# Designing a minibinder against a phage-related protein

The target is a phage-related protein, or possibly one domain of it: MQKFQTRFLEEADKFISELDSKAAKKIFYNIDLAEQTNDPKLFKKLQNDIWEFRTVFAGLQFRLLAFWDKSDNTDTLVFATHGFIKKVDKVPKNEIDRAVRIKEQYFENKLKK

The site is mostly helical and mixes aromatic, aliphatic and charged side chains. The starting binder, 65 residues long, faces it with three strands and a loop: RRGEKYTFRLFIRYIRKNGKTIYFLWVRVYDENGNFVALAAGEKDEDEDEFSFSDEDLSLLLSFL

The predicted pose of the binder on its target:
Amino acid sequence: MQKFQTRFLEEADKFISELDSKAAKKIFYNIDLAEQTNDPKLFKKLQNDIWEFRTVFAGLQFRLLAFWDKSDNTDTLVFATHGFIKKVDKVPKNEIDRAVRIKEQYFENKLKK
Amino acid sequence: RRGEKYTFRLFIRYIRKNGKTIYFLWVRVYDENGNFVALAAGEKDEDEDEFSFSDEDLSLLLSFL
Repeated sequence: MQKFQTRFLEEADKFISELDSKAAKKIFYNIDLAEQTNDPKLFKKLQNDIWEFRTVFAGLQFRLLAFWDKSDNTDTLVFATHGFIKKVDKVPKNEIDRAVRIKEQYFENKLKK
Repeated sequence: RRGEKYTFRLFIRYIRKNGKTIYFLWVRVYDENGNFVALAAGEKDEDEDEFSFSDEDLSLLLSFL
């Protein structure tokens, strides 16, 4: 049973489109697996209600930051805000802040209807 | 054949790279109770006729037939 559905915002799509196709496949594979299992090794909460999709490929640690949108009465949605290659043990604060700004913009735009 | 019933669900994701489209085919396998039990993924570019799966993913899919 699928636990959530993932949508990709513009910056997340851009990040993935710039990757080698094998890396992109692995990222999509792990996102799909997280959607089906909600495995905390694949999809983990950080802070400020920001979550991360985790992928290791070719010795690189790929991260896609995301947030939940549970306001719809249809499906539970997750929106990937953007991606980066993690170079240190912790997700940098500036990446979390970036995801928060994108999340806030998403919900502000949703209210303007 | 096995007497067990599994449901296979397919969906496609794509990316655009250097003016070409690369397609990914996800195959999700569910048991009779609706529990997710397996995932396999194939890929092809727009010039290919068929999706390519790894030998591991092919073996996994065949185990359910």

All structures and binding effects here are computed, and none of these binders has been made or tested. Each trial mutates the working design, meaning the best design so far.

## Trial 1: I15->R and L39->K

What happens when two hydrophobic strand residues become positively charged?

Result: Predicted binding is weaker. Originally, binder I15 touches target F28, and L39 lies against target Y29, D32 and L33. The variant cannot be placed reliably, so a cost from losing hydrophobic contact is only an inference.

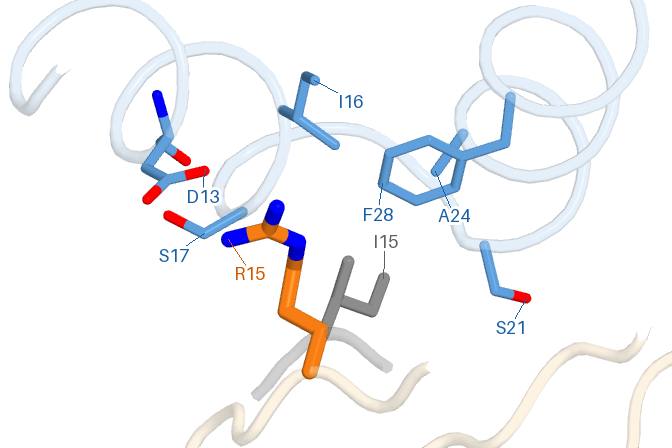
I15->R overlaid on the earlier pose near target I16, S17 and F28, with the old side chain gray, the new one orange and target residues blue. Only one of the repeated predictions is pictured each time, with dashes for its possible hydrogen bonds; the text follows the consensus of the predictions, so the two can differ.

## Trial 2: F36->T and A41->E

How does the binder fare with a smaller loop residue and an acid on strand 3?

Result: The calculation disfavors the pair. Binder F36 covers target L33, Q36 and T37, while A41 sits against target Y29. No dependable pose emerges afterward, and either mutation could be responsible.

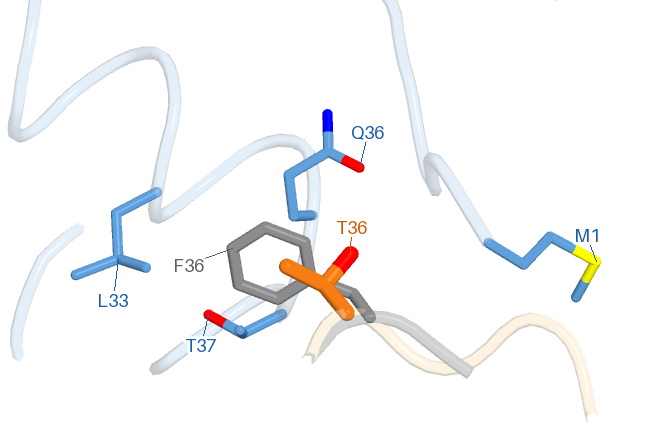
F36->T overlaid on the earlier pose near target L33, Q36 and T37.

## Trial 3: G34->D

What does aspartate do in place of a loop glycine?

Result: Predicted affinity decreases, so the starting design stays. Binder G34 shares a backbone hydrogen bond with target M1, but the variant's placement is too uncertain to show what becomes of it.

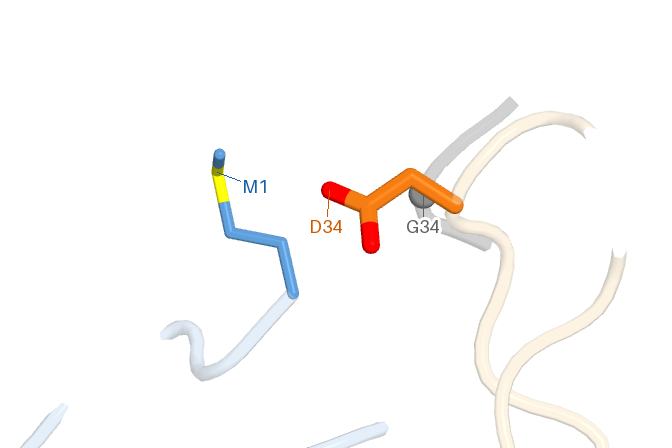
G34->D beside target M1.

## Trial 4: W26->L and G34->D

What if that aspartate comes with a leucine on strand 2?

Result: Predicted binding is much stronger, and both mutations enter the working design. Binder W26 contacts target F28, Y29 and D32, whereas L26 meets only D32. Binder D34 retains the backbone bond to target M1. Elsewhere, R13 gains a hydrogen bond to the target's T6 backbone and I15 reaches target I16 and S17, although R28 loses target Q36 and A41 its bond to target K25.

Since G34->D alone is disfavored, the credit points to leucine. Its smaller bulk may let strand 1 settle against the target.

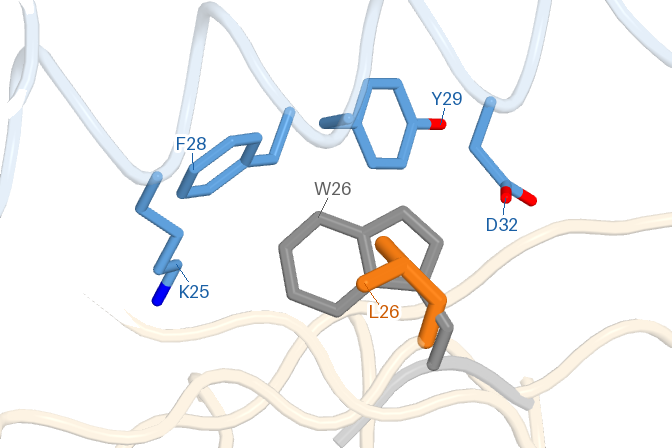
W26->L among target F28, Y29 and D32.

## Trial 5: E43->I and S59->E

What follows when strand 3 loses an acid and the binder's helix gains one?

Result: The modelled interaction gets stronger, and both mutations are carried forward. Binder E43 forms a hydrogen bond with target S21 and a salt bridge with target K25; I43 rests against both instead. Binder I15 loses target A24, F24 loses target S21, and position 59 has no lasting target contact. Nonpolar packing may suit this edge, but neither mutation is tried alone.

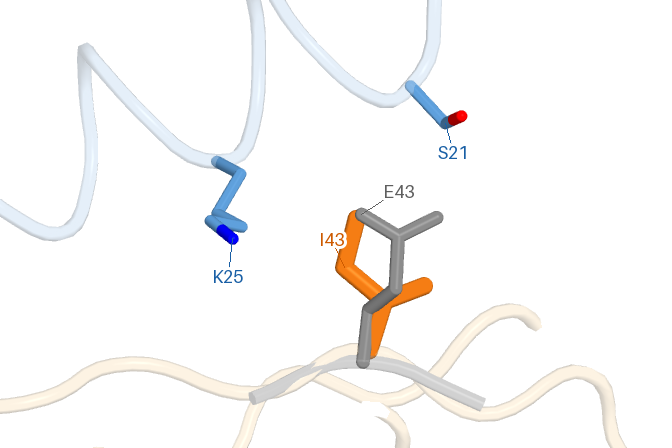
E43->I beside target S21 and K25.

## Trial 6: E4->G

Does a glycine in a loop away from the interface matter?

Result: Predicted affinity increases, and G4 joins the working design. Neither residue at position 4 steadily touches the target, and binder I43 loses contact with target K25. The contacts do not explain the gain.

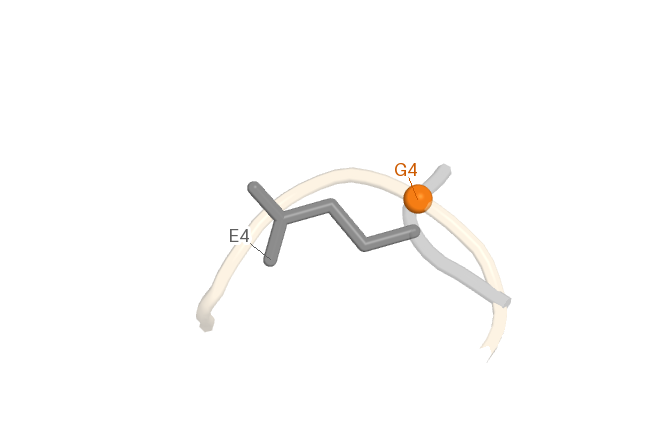
E4->G, with no target residue near enough to draw.

## Trial 7: I15->L and F36->Y

How do two conservative substitutions fare together?

Result: The variant is expected to be a much weaker binder. Binder L15 still meets target I16, S17 and F28, and Y36 still covers target L33, Q36 and T37. However, I22 leaves target S21 and R28 loses its salt bridge to target E35. These losses may outweigh a backbone bond from L39 to target Y29 and renewed contact between I43 and target K25.

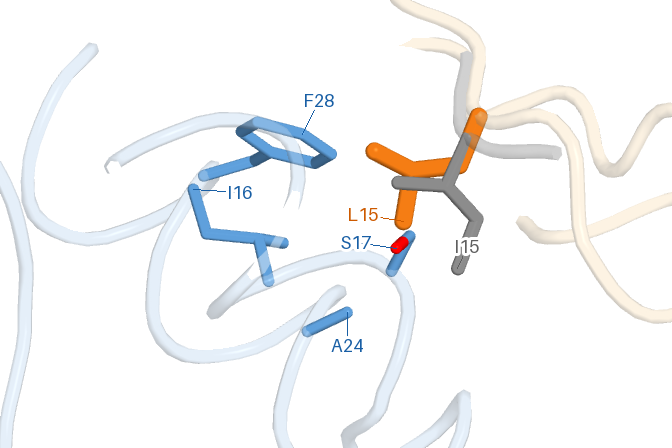
I15->L near target I16, S17 and F28.

## Trial 8: R13->E and Y30->R

What comes of reversing a charge on strand 1 and adding one on strand 2?

Result: The modelled interaction gets weaker. Binder R13 bonds to the target's T6 backbone, lies along its F8 and F28, and pairs with its E35. E13 keeps only F28, while binder position 30 hydrogen-bonds to target Q36 either way. An acid facing E35 is the likelier cause, though it is not isolated.

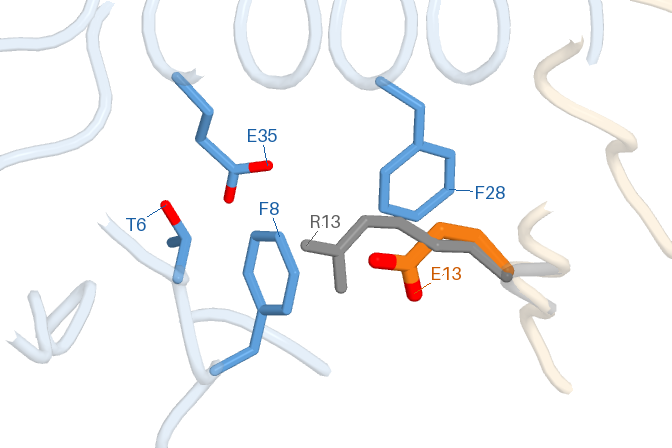
R13->E near target T6, F8, F28 and E35.

## Trial 9: L26->A

What is the effect of shrinking position 26 further?

Result: Predicted binding is weaker. Binder L26 rests on target D32, which alanine hardly reaches. A41 also loses its packing against target K25, while I43 gains such a contact. With leucine favored over both tryptophan and alanine, an intermediate size seems to fit.

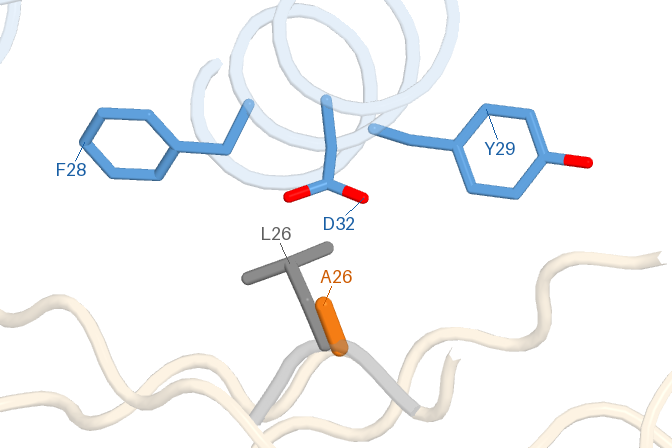
L26->A near target F28, Y29 and D32.

## Trial 10: L39->F and A41->Q

How does strand 3 respond to larger side chains?

Result: Predicted affinity decreases sharply. In the working design, L39 and A41 both lie against target Y29, and A41 has a backbone bond to target K25. The variant has no reliable binding position; crowding against the target helix is a plausible reason.

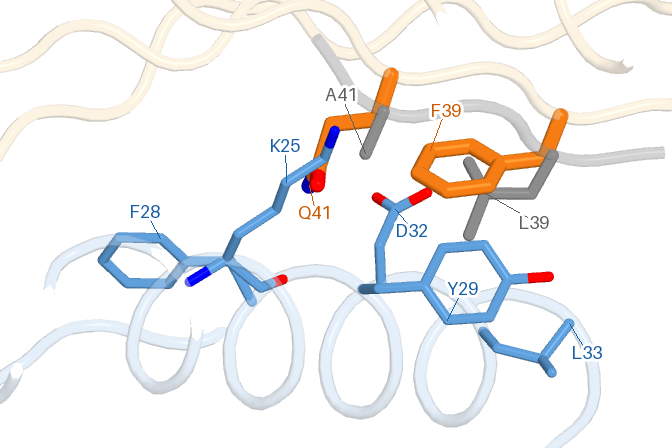
L39->F and A41->Q near target K25, Y29, D32 and L33.

## Trial 11: F24->L and L26->T

What if strand 2 trades a ring for leucine and gains a hydroxyl?

Result: The pair is strongly disfavored by the calculation. Binder L24 keeps target K25 and F28 but loses A24, while T26 retains contact with target D32 and adds a hydrogen bond. Binder R13 lets go of target T6 and F8, and I22 of target S21. The new bond apparently cannot offset the looser fit.

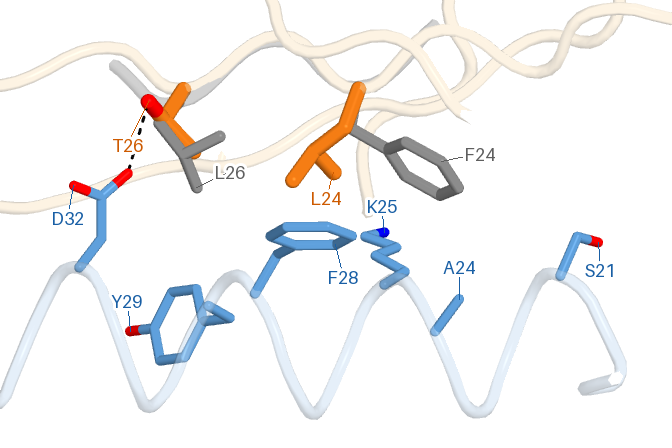
F24->L and L26->T near target A24, K25, F28 and D32.

## Trial 12: I15->V

Does removing one carbon at position 15 make a difference?

Result: Predicted binding is about the same, and I15 stays. Valine reaches the same target residues, I16, S17 and F28, perhaps because it shares isoleucine's branching near the backbone. Binder I43 shifts from target S21 to K25.

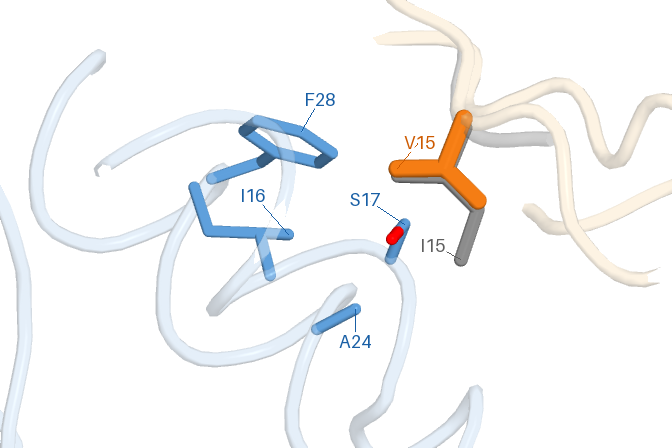
I15->V near target I16, S17 and F28.

## Trial 13: D57->A

What happens when the binder's helix loses an acid?

Result: Predicted affinity is essentially unchanged, so D57 remains. Neither side chain has a persistent target contact. Binder A41 loses its backbone bond to target K25 without evident cost.

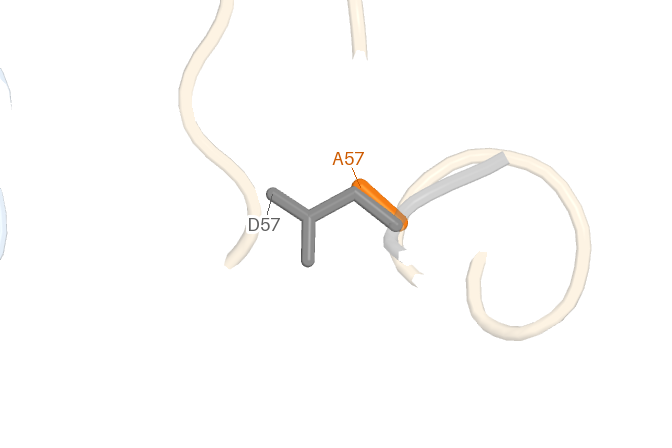
D57->A, with no target residue close enough to show.

## Trial 14: L26->G and R28->K

How do glycine and lysine fare opposite the target's acidic patch?

Result: The modelled interaction gets much weaker. Binder G26 scarcely contacts target D32. K28 keeps arginine's hydrogen bond to target Q2 and salt bridge to target E35, but touches D32 without a salt bridge. Binder R13 also loses target F8, and I22 target S21. Both mutations loosen the hold on D32, which may explain the drop.

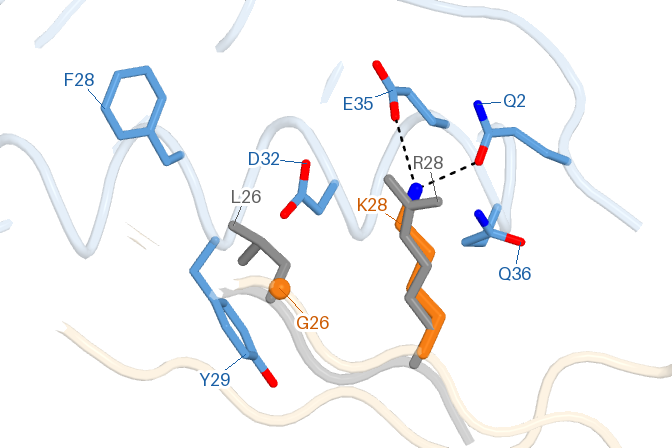
R28->K and L26->G near target Q2, D32 and E35.

## Trial 15: R13->W and D34->W

What do tryptophans do on strand 1 and in the loop?

Result: A much weaker binder is expected. Binder W13 touches target T6, F8 and F28 but lacks arginine's hydrogen bond to T6 and salt bridge to target E35. W34 leans on target M1, which D34 only grazes. Added aromatic surface seems a poor substitute for those polar links.

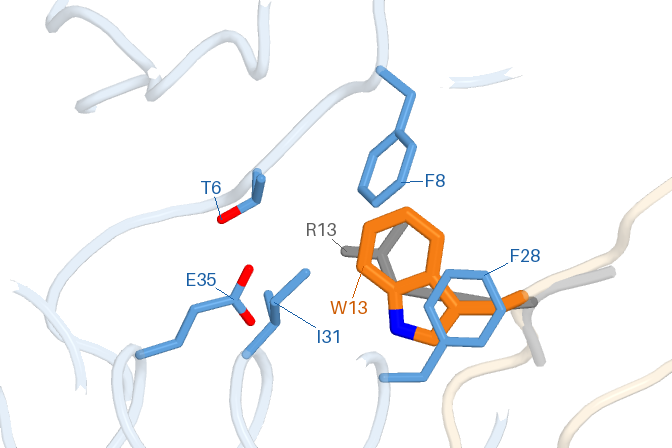
R13->W near target T6, F8, F28 and E35.

## Trial 16: I22->T and F24->M

What changes with threonine and methionine on strand 2?

Result: Predicted binding is far weaker. Binder T22 nearly loses the contact I22 makes with target S21, and M24 trades target A24 for Y29 while keeping K25 and F28. Although binder I15 and K17 gain contacts, R13 loses target T6, F8 and E35, suggesting that the sheet shifts.

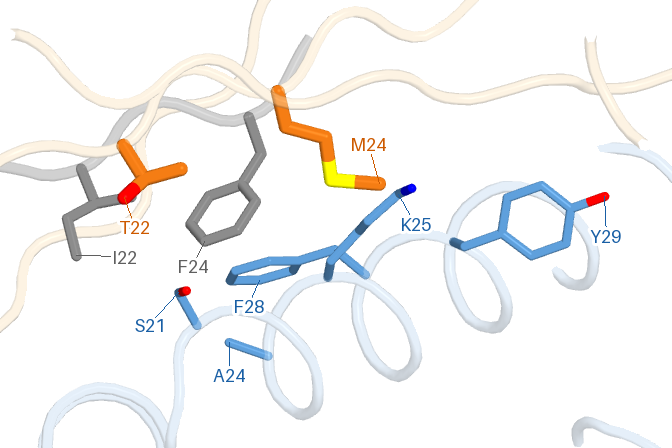
F24->M and I22->T near target S21, A24, K25, F28 and Y29.

## Trial 17: A41->F and S63->E

How does a ring on strand 3 combine with an acid in the helix?

Result: The calculation strongly disfavors this variant. Binder A41 fits against target K25 and Y29, whereas S63 has no steady partner on the target. No trustworthy pose results. Phenylalanine may be too bulky, consistent with the glutamate and glutamine variants, but position 41 is never mutated alone.

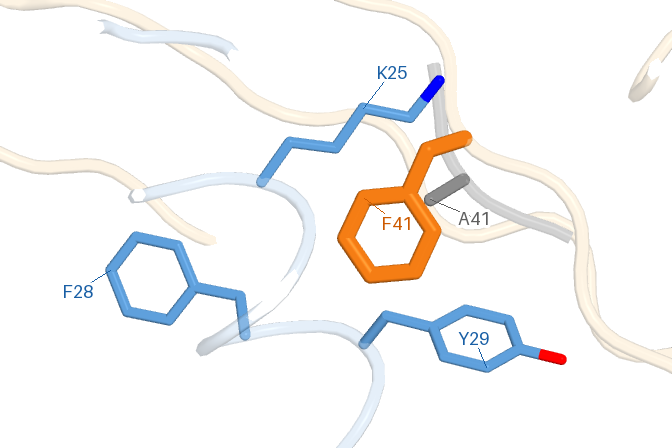
A41->F near target K25, F28 and Y29.

## What this target wants from a binder

The best design carries E4->G, W26->L, G34->D, E43->I and S59->E. Its interface is confidently modelled, and predicted binding is much stronger than at the start.

Final sequence: RRGGKYTFRLFIRYIRKNGKTIYFLLVRVYDENDNFVALAAGIKDEDEDEFSFSDEDLELLLSFL

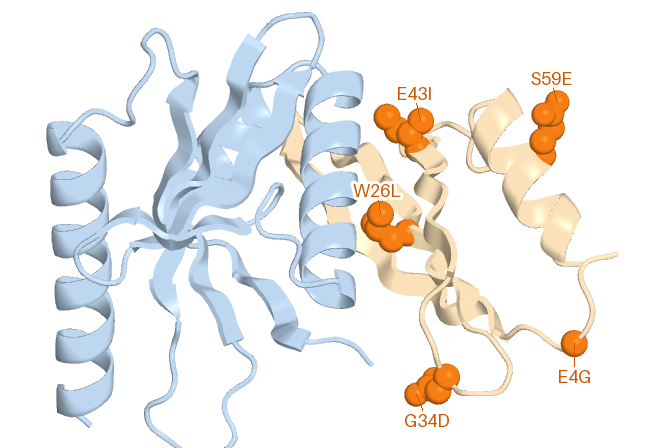
The final complex, with the target pale blue, the binder pale orange and side chains that differ from the start as orange spheres.

The predictions favor a medium-sized hydrophobic residue, leucine, at binder position 26 against target D32. Around it they favor isoleucine or valine at 15 and phenylalanine at 24 against target F28, and isoleucines at 22 and 43 beside target S21. Binder F36, L39 and a small A41 cover the target helix from K25 to T37, while arginines at 13 and 28 complement the target's acidic D32 and E35.

The calculations disfavor tryptophan or very small residues at 26, bulk or charge at 39 and 41, and replacement of either arginine. The evidence is clearest at position 26, since most other preferences rest on paired mutations.